Student: What are the two sequences?

Tutor: The target is a DNA cytosine methyltransferase from Enterobacterales, possibly just one domain of it: MRIIDLFSGCGGLSLGFLKGGFDVVGAYDFWDPAIECYRDNFSHPIKKLDLSNVDDVVRELKDIDFDMIIGGPPCQDFSHAGLRIEGARANLTRSFSEIIKRIKPKWFVMENVDRALRSGAYLEARGIFKESGYGLTEIVLDASKCGVPQKRKRLFVIGKLDVRGFILNEVMC

The starting design is a 75-residue minibinder with three helices: MDIIEIVEKLLEKVKDKVDPEVYKKLEKIFERVKKVIKEMEKNPKEKNFSPKQIENLRIEMETLVVILIMLFIEQ

Folding the sequences together gives this model.
């Protein structure tokens, strides 16, 4: 399965999916230090792209053959490391949802901090995903409970086009 | 429920319903990650594990859960 990584950062999601047997065919970010970090760790291409500009993203991706979009859009603009998109304080979670709405990949996976699940930005994006025809599976994972010494909870939102999502605990029973 | 338990249950739910080569690959990843976690627990003061290696281990476990959920959804 072929993946595009949007908001790729240093490539944590790309790494996990590559090790799982997926093929990452391209990655995109706007922050130069993240791009340099990604490029140092991977052999497939990464390109600088303003991911708040949905038309530009759609134009970039239209000729690429892929099945799935992954990404971890930050909850705010460039307030980290001084990066700012001039003329907009972009809701990058909203931008991610609009990209998904326009492209309609078979799958998407969005990653964020656990508290995003209750944020207004995510609730808006969730509505856009559902209106676009995605069934959603939302899961919060805590790797510290299995002995990994990192205390960070992560939200994963898994979207499948035209297929119902699940509540994980109900399935695991 | 910890991630190891989640992975074990998801592996069982997909075992006979997915491509056996895909299943075997994911099972091997899980067994390797479990082995590394056991080594970390036995030697908590051992400095063999860099911050990047620990982060990569977390990413591997988290994405393994996500991939197994995707396989479950496809059935």
């Amino acid at each position: 399965m072929r993946i595009i990584d949007l908001f790729s950062g240093c490539g944590g999601l790309s790494l996990g999916f590559l090790k799982g047997g997926f093929d990452v065919v391209g990655a995109y970010d706007f922050w130069d230090p993240a791009i340099e970090c990604y490029r140092d760790n991977f052999s497939h291409p990464i390109k600088k792209l303003d991911l708040s500009n949905v038309d530009d993203v759609v134009r970039e991706l239209k000729d690429i053959d892929f099945d799935m979009i992954i990404g971890g859009p930050p909850c705010q603009d460039f307030s980290h490391a001084g990066l700012r998109i001039e003329g907009a304080r972009a809701n990058l979670t909203r931008s991610f949802s609009e990209i998904i709405k326009r492209i309609k990949p078979k799958w998407f996976v969005m990653e964020n901090v656990d508290r995003a699940l209750r944020s207004g930005a995510y609730l808006e994006a969730r509505g856009i995903f559902k209106e676009s025809g995605y069934g959603l599976t939302e899961i919060v994972l805590d790797a510290s409970k299995c002995g990994v010494p990192q205390k960070r909870k992560r939200l994963f939102v898994i979207g499948k086009l035209d297929v119902r999502g699940f509540i994980l605990n109900e399935v695991m029973c | 429920m910890d991630i190891i338990e989640i992975v074990e249950k998801l592996l069982e739910k997909v075992k006979d319903k997915v491509d056996p080569e895909v299943y075997k690959k994911l099972e091997k990843i899980f067994e390797r990650v479990k082995k590394v976690i056991k080594e970390m627990e036995k030697n908590p003061k051992e400095k063999n594990f860099s911050p990047k290696q620990i982060e990569n281990l977390r990413i591997e476990m988290e994405t393994l859960v996500v991939i197994l959920i995707m396989l479950f959804i496809e059935q």

Student: Where does the binder sit?

Tutor: Its third helix lies across the target's strand residues, including W107, L141, F156 and I158, and the target helix carrying G16, F17 and K19. Its first two helices reach the target's M172 and the loop around C146. Every structure and every verdict on binding here is computed, not measured.

Student: Would the binder bind better or worse after E62M+E74I?

Tutor: Far worse, by prediction. In the third helix, E62 lies against the target's L141, R154 and F156, and E74 against its W107. With both acids replaced, the model finds no reliable placement for the binder, and this step cannot separate the two effects.

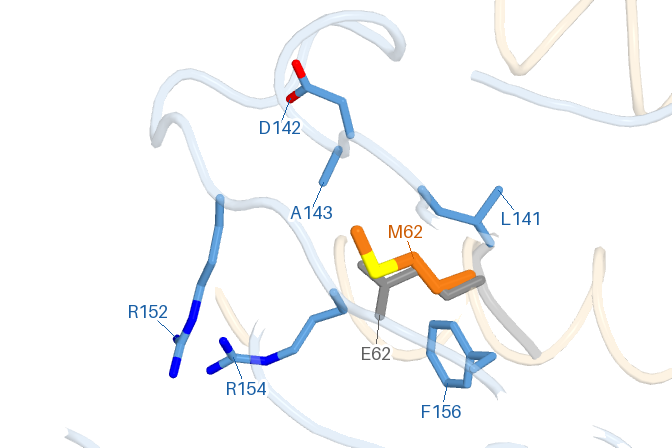
E62M near the target's L141, R154 and F156, with the old side chain gray, the new one orange and target residues blue. In every panel, a dashed line is a polar contact in that particular model; only those that persist from model to model count as bonds in the text.

Student: Is M70Y bad news for binding?

Tutor: Yes, very bad news in the prediction. M70, in the third helix, nestles among the target's F22, M68 and W107. Tyrosine keeps no stable contact, and the binder shifts, losing contacts around the target's C146. A rigid ring with a hydroxyl probably cannot fit where flexible methionine does.

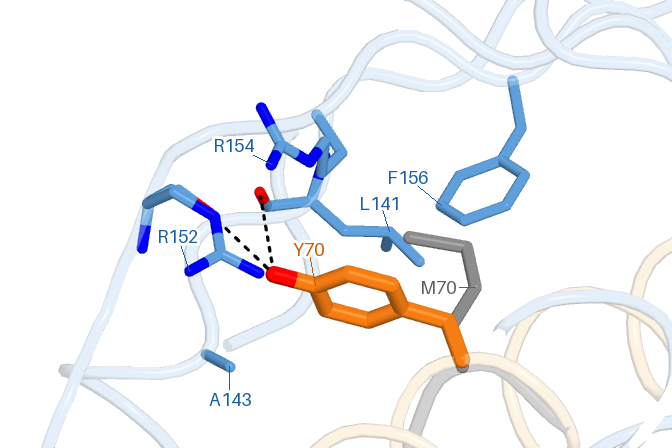
M70Y, with the old binder laid onto the new pose, and the target's L141, R154 and F156.

Student: Does E55D+M70F weaken the interaction?

Tutor: Yes, it is predicted to weaken greatly, leaving no trustworthy pose. E55, early in the third helix, only grazes the target's Q150. A second aromatic at binder position 70 makes ring bulk the likelier cause, though E55D may contribute.

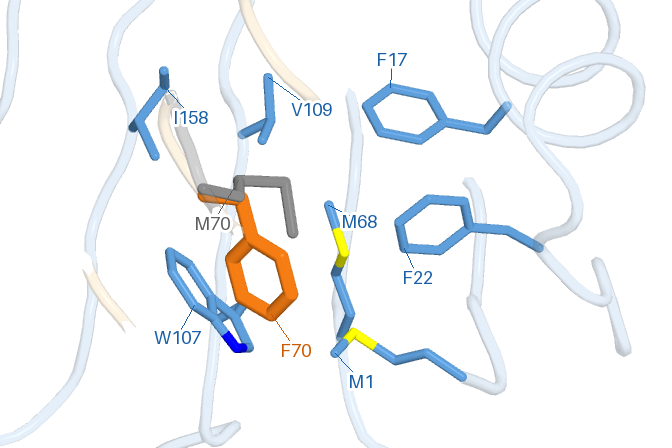
M70F, with the variant laid onto the earlier design's pose, near the target's F22, M68 and W107.

Student: Is binding gained or reduced with L10A?

Tutor: Predicted binding is sharply reduced. L10, in the first helix, rests on the target's M172, and alanine loses that contact. The binder's first three residues lose contacts too, so leucine may help hold that helix in position.

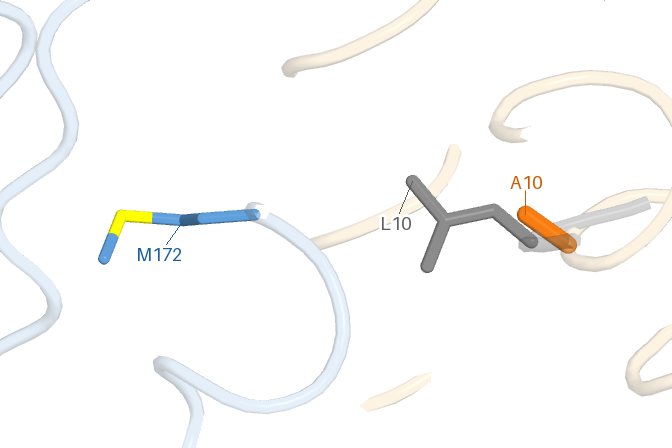
L10A beside the target's M172.

Student: Would binding be better or worse after I59V?

Tutor: Neither, it is expected to be similar. Both side chains, in the third helix, sit against the target's G12, so the extra carbon seems dispensable. The current lead is still the starting design.

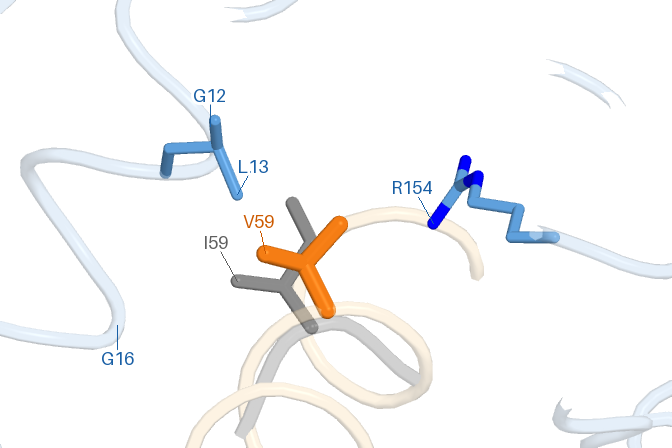
I59V near the target's G12, L13 and G16.

Student: Is E62V bad news?

Tutor: Neither good nor bad, the model says. Valine keeps the packing on the target's L141 and F156 but gives up its R154. Nonpolar contact may matter more than charge here. The replacement is not kept.

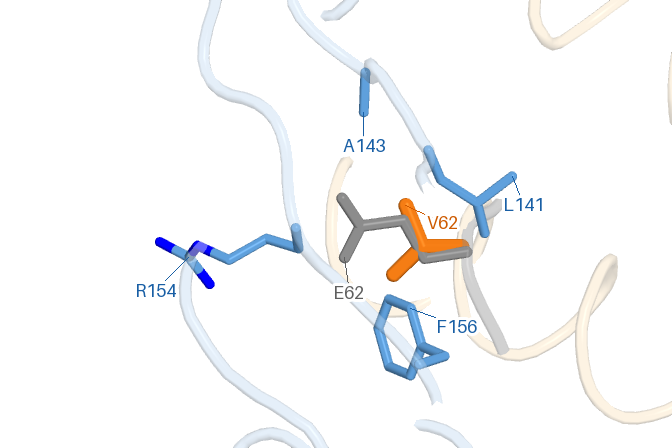
E62V among the target's L141, R154 and F156.

Student: Does K13M+L57I weaken the interaction?

Tutor: Yes, the predicted interaction weakens. K13, in the first helix, touches the target's V171 and M172, while methionine keeps only V171. In the third helix, L57 meets the target's V148, and isoleucine has no lasting contact. Either loss could be responsible.

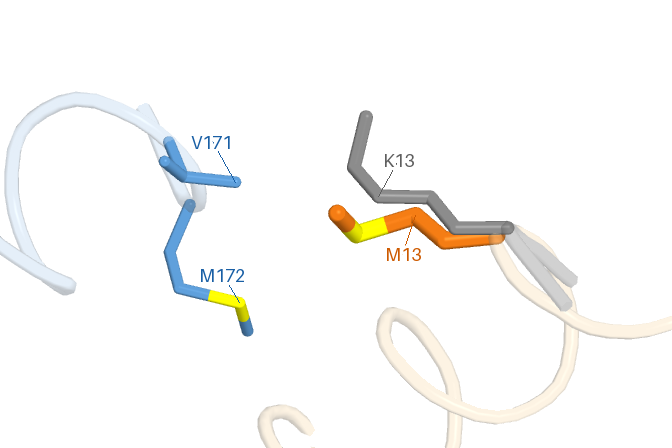
K13M beside the target's V171 and M172.

Student: Is binding gained or reduced with I73L?

Tutor: Neither; computed binding is about unchanged. Near the end of the third helix, leucine retains the target's W107 and F166 while letting go of its K160. A hydrophobic residue of equal size apparently serves as well, and the current lead stays.

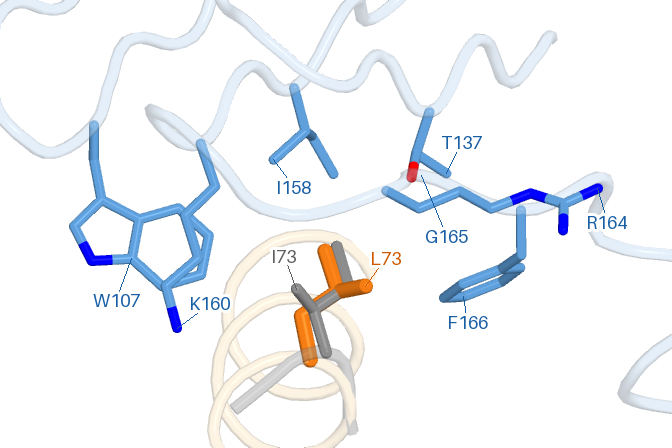
I73L near the target's W107, K160 and F166.

Student: Better or worse after K25A+E41Y?

Tutor: Neither, the prediction is similar. Both lie in the second helix, at the rim of the interface. K25 brushes the target's K19, G20 and G21, which alanine no longer does. Tyrosine, like E41, only skims the target's C146 loop. Neither replacement is kept.

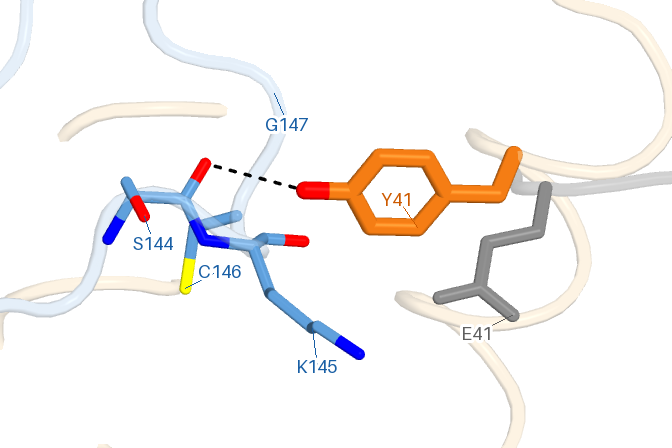
E41Y beside the target's S144, C146 and G147.

Student: Is I37A bad news for binding?

Tutor: No, it is predicted to be good news. I37, in the second helix, presses on the target's C146 and V148, whereas alanine hardly reaches that loop. The binder's M61 now meets C146, so removing bulk may let the third helix settle against the loop. This becomes the current lead.

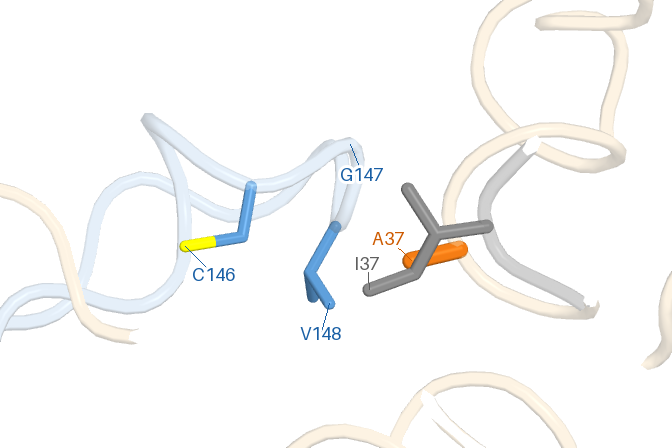
I37A next to the target's C146, G147 and V148.

Student: Does I73D weaken the interaction?

Tutor: Yes, severely, according to the model. Aspartate makes a backbone hydrogen bond with the target's K160 but loses the packing on its W107 and F166. The binder's F72 also leaves the target's V171. A short, charged side chain seems ill suited to this aromatic patch.

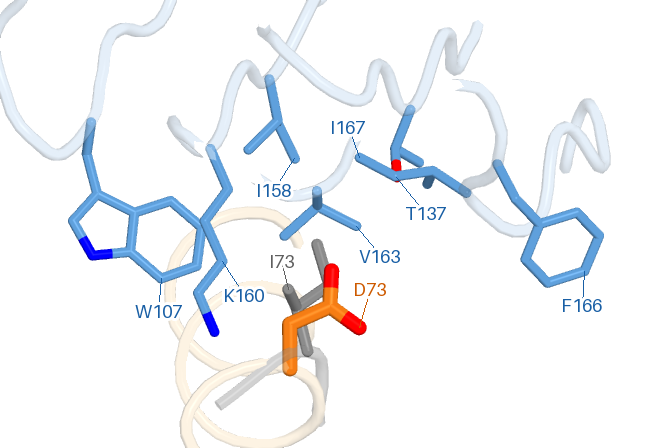
I73D near the target's W107, K160 and F166.

Student: Is binding gained or reduced with K13F?

Tutor: Greatly reduced, in the prediction. In the current lead, K13 lies along the target's M172 and C173 and hydrogen-bonds to the C173 backbone. Phenylalanine cannot donate that bond and holds no consistent contact. A flexible chain with a polar tip seems to suit this end of the target.

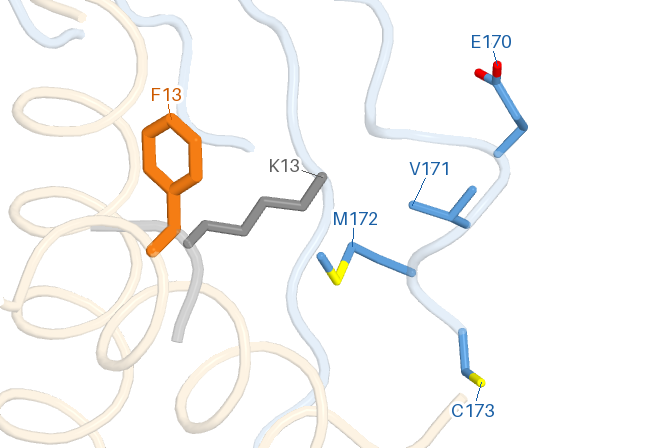
K13F near the target's V171, M172 and C173.

Student: Would the binder do better or worse after R32E+I73Y?

Tutor: Worse, the prediction suggests. R32E, in the second helix, removes a like-charge approach to the target's K19 but forms no stable contact. Tyrosine trades the target's W107 and F166 for packing on its I167 and backbone hydrogen bonds with K160, I167 and L168. Leaving the aromatic patch may be the cost, but neither replacement is isolated.

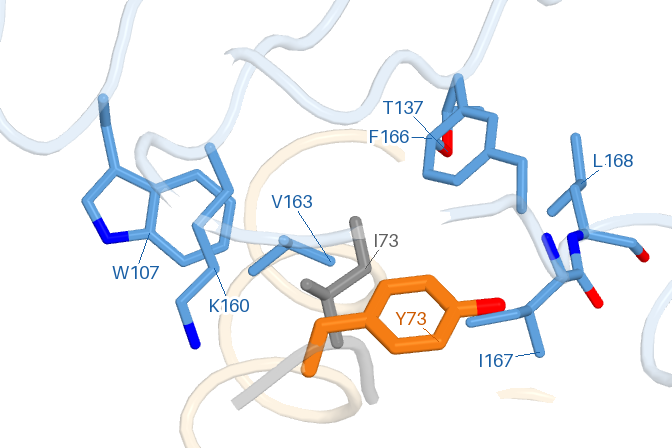
I73Y among the target's W107, K160, F166, I167 and L168.

Student: Is E62M by itself bad news?

Tutor: Neither good nor bad for predicted binding, so it is not kept. Methionine preserves contact with the target's L141, R154 and F156 and adds A143. That points toward E74I, or the combination, as the trouble in the first step, although the current lead has changed since then.

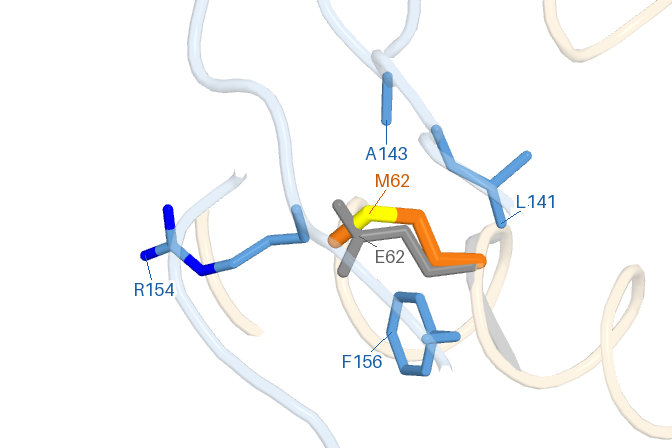
E62M among the target's L141, A143, R154 and F156.

Student: Does I29E+R58Y weaken the interaction?

Tutor: No, the modelled interaction tightens. In the second helix, I29 only grazes the target's K19, while glutamate lies against it, an opposite charge. In the third, R58 sits near the target's like-charged R154. Tyrosine removes that repulsion, keeps the target's A143 and adds its S144 and R152. The binder's E55 also gains a salt bridge to R152. A better charge match is a plausible reason, though the credit belongs to the pair. Both join I37A in the current lead.

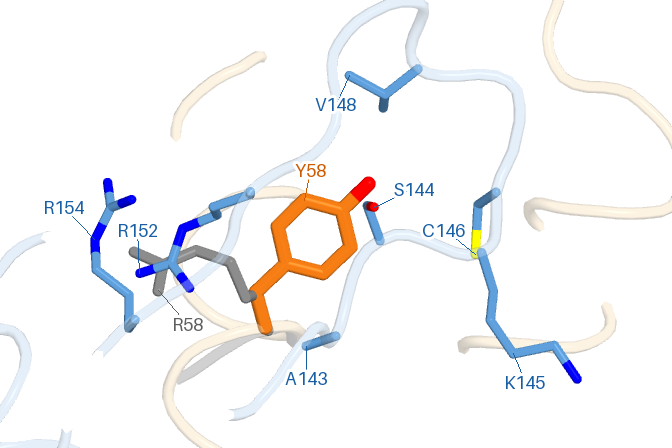
R58Y near the target's A143, S144, R152 and R154.

Student: Is binding gained or reduced with I67W?

Tutor: Reduced, as computed. I67, in the third helix, fits against the target's F17 and F22. Tryptophan keeps F22 but swaps F17 for G20, and the binder's L26 loses its own contact with G20. The large ring probably crowds this spot.

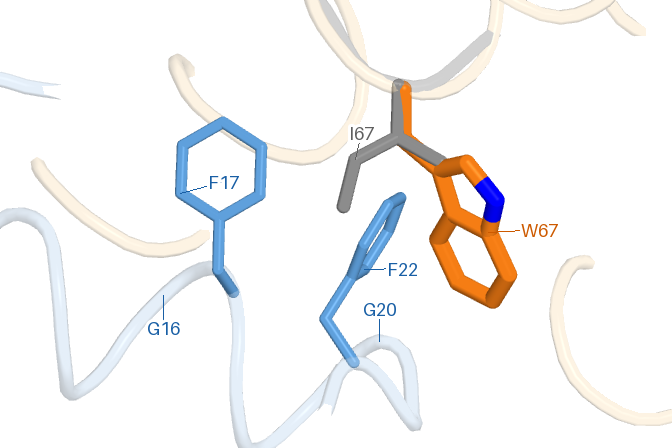
I67W near the target's F17, G20 and F22.

Student: Better or worse after I73V?

Tutor: Worse, by the model's account. Valine still touches the target's W107 and F166, but the binder's I69 loses the target's I139, and its F72 loses F166. Since leucine is tolerated, valine may simply be too small to seat this end of the helix.

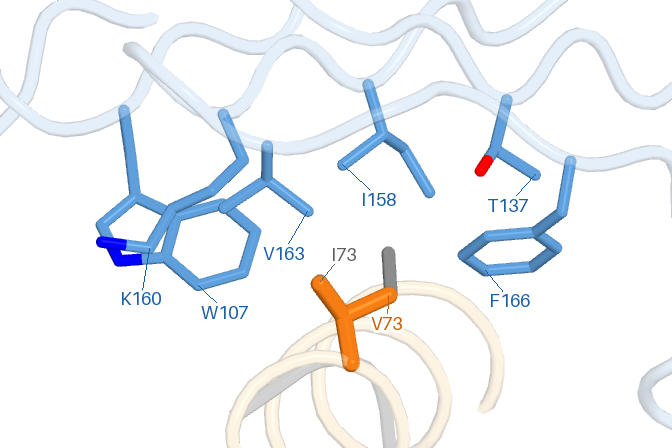
I73V near the target's W107, I158 and F166.

Student: Is E60Q bad news?

Tutor: Neither good nor bad, the prediction says. E60, in the third helix, starts out salt-bridged to the target's K19, but in the current lead it only brushes K19 and L15. Glutamine just skims the target's L15 and G16, so there seems little to lose. It is not kept.

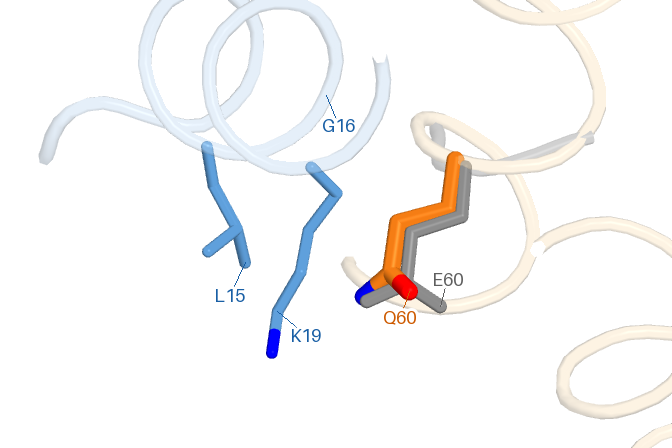
E60Q near the target's L15, G16 and K19.

Student: Which design is best overall?

Tutor: The one carrying I29E+I37A+R58Y, which has a confidently modelled interface and is predicted to bind far better than the start: MDIIEIVEKLLEKVKDKVDPEVYKKLEKEFERVKKVAKEMEKNPKEKNFSPKQIENLYIEMETLVVILIMLFIEQ

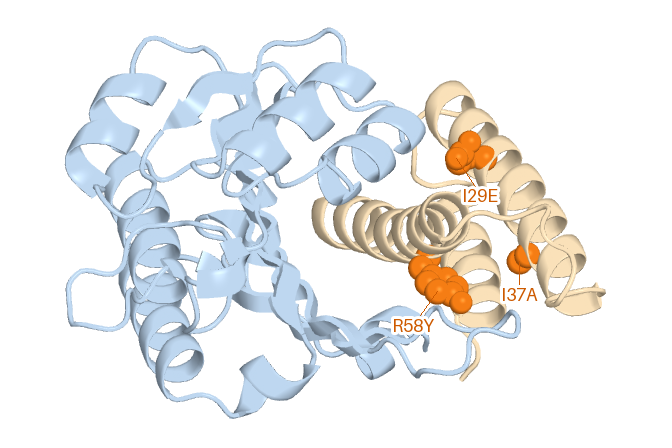
The whole final complex, with the target pale blue, the binder pale orange and the side chains that differ from the start as orange spheres.

Student: So what does this target want from a binder?

Tutor: The predictions favor a helix laying well-fitted hydrophobic side chains across the target's nonpolar face. That means methionine at binder position 70 against the target's F22, M68 and W107, isoleucine at 67 against its F17 and F22, and isoleucine or leucine at 73 against its W107 and F166. The binder's V66, I69 and F72 also pack there, but are never varied.

They also favor the binder's L10 and K13 at the target's C-terminal end, and a small residue at 37 beside the target's C146 loop. Glutamate at 29 with tyrosine at 58 suits the target's positive K19, R152 and R154. The binder's E74, which ends up salt-bridged to the target's K160, seems worth keeping, while binder positions 59, 60 and 62 tolerate the replacements tried.

They argue against aromatic rings at binder positions 13, 67 and 70, against shrinking the side chain at 10 or 73, and against an acid at 73.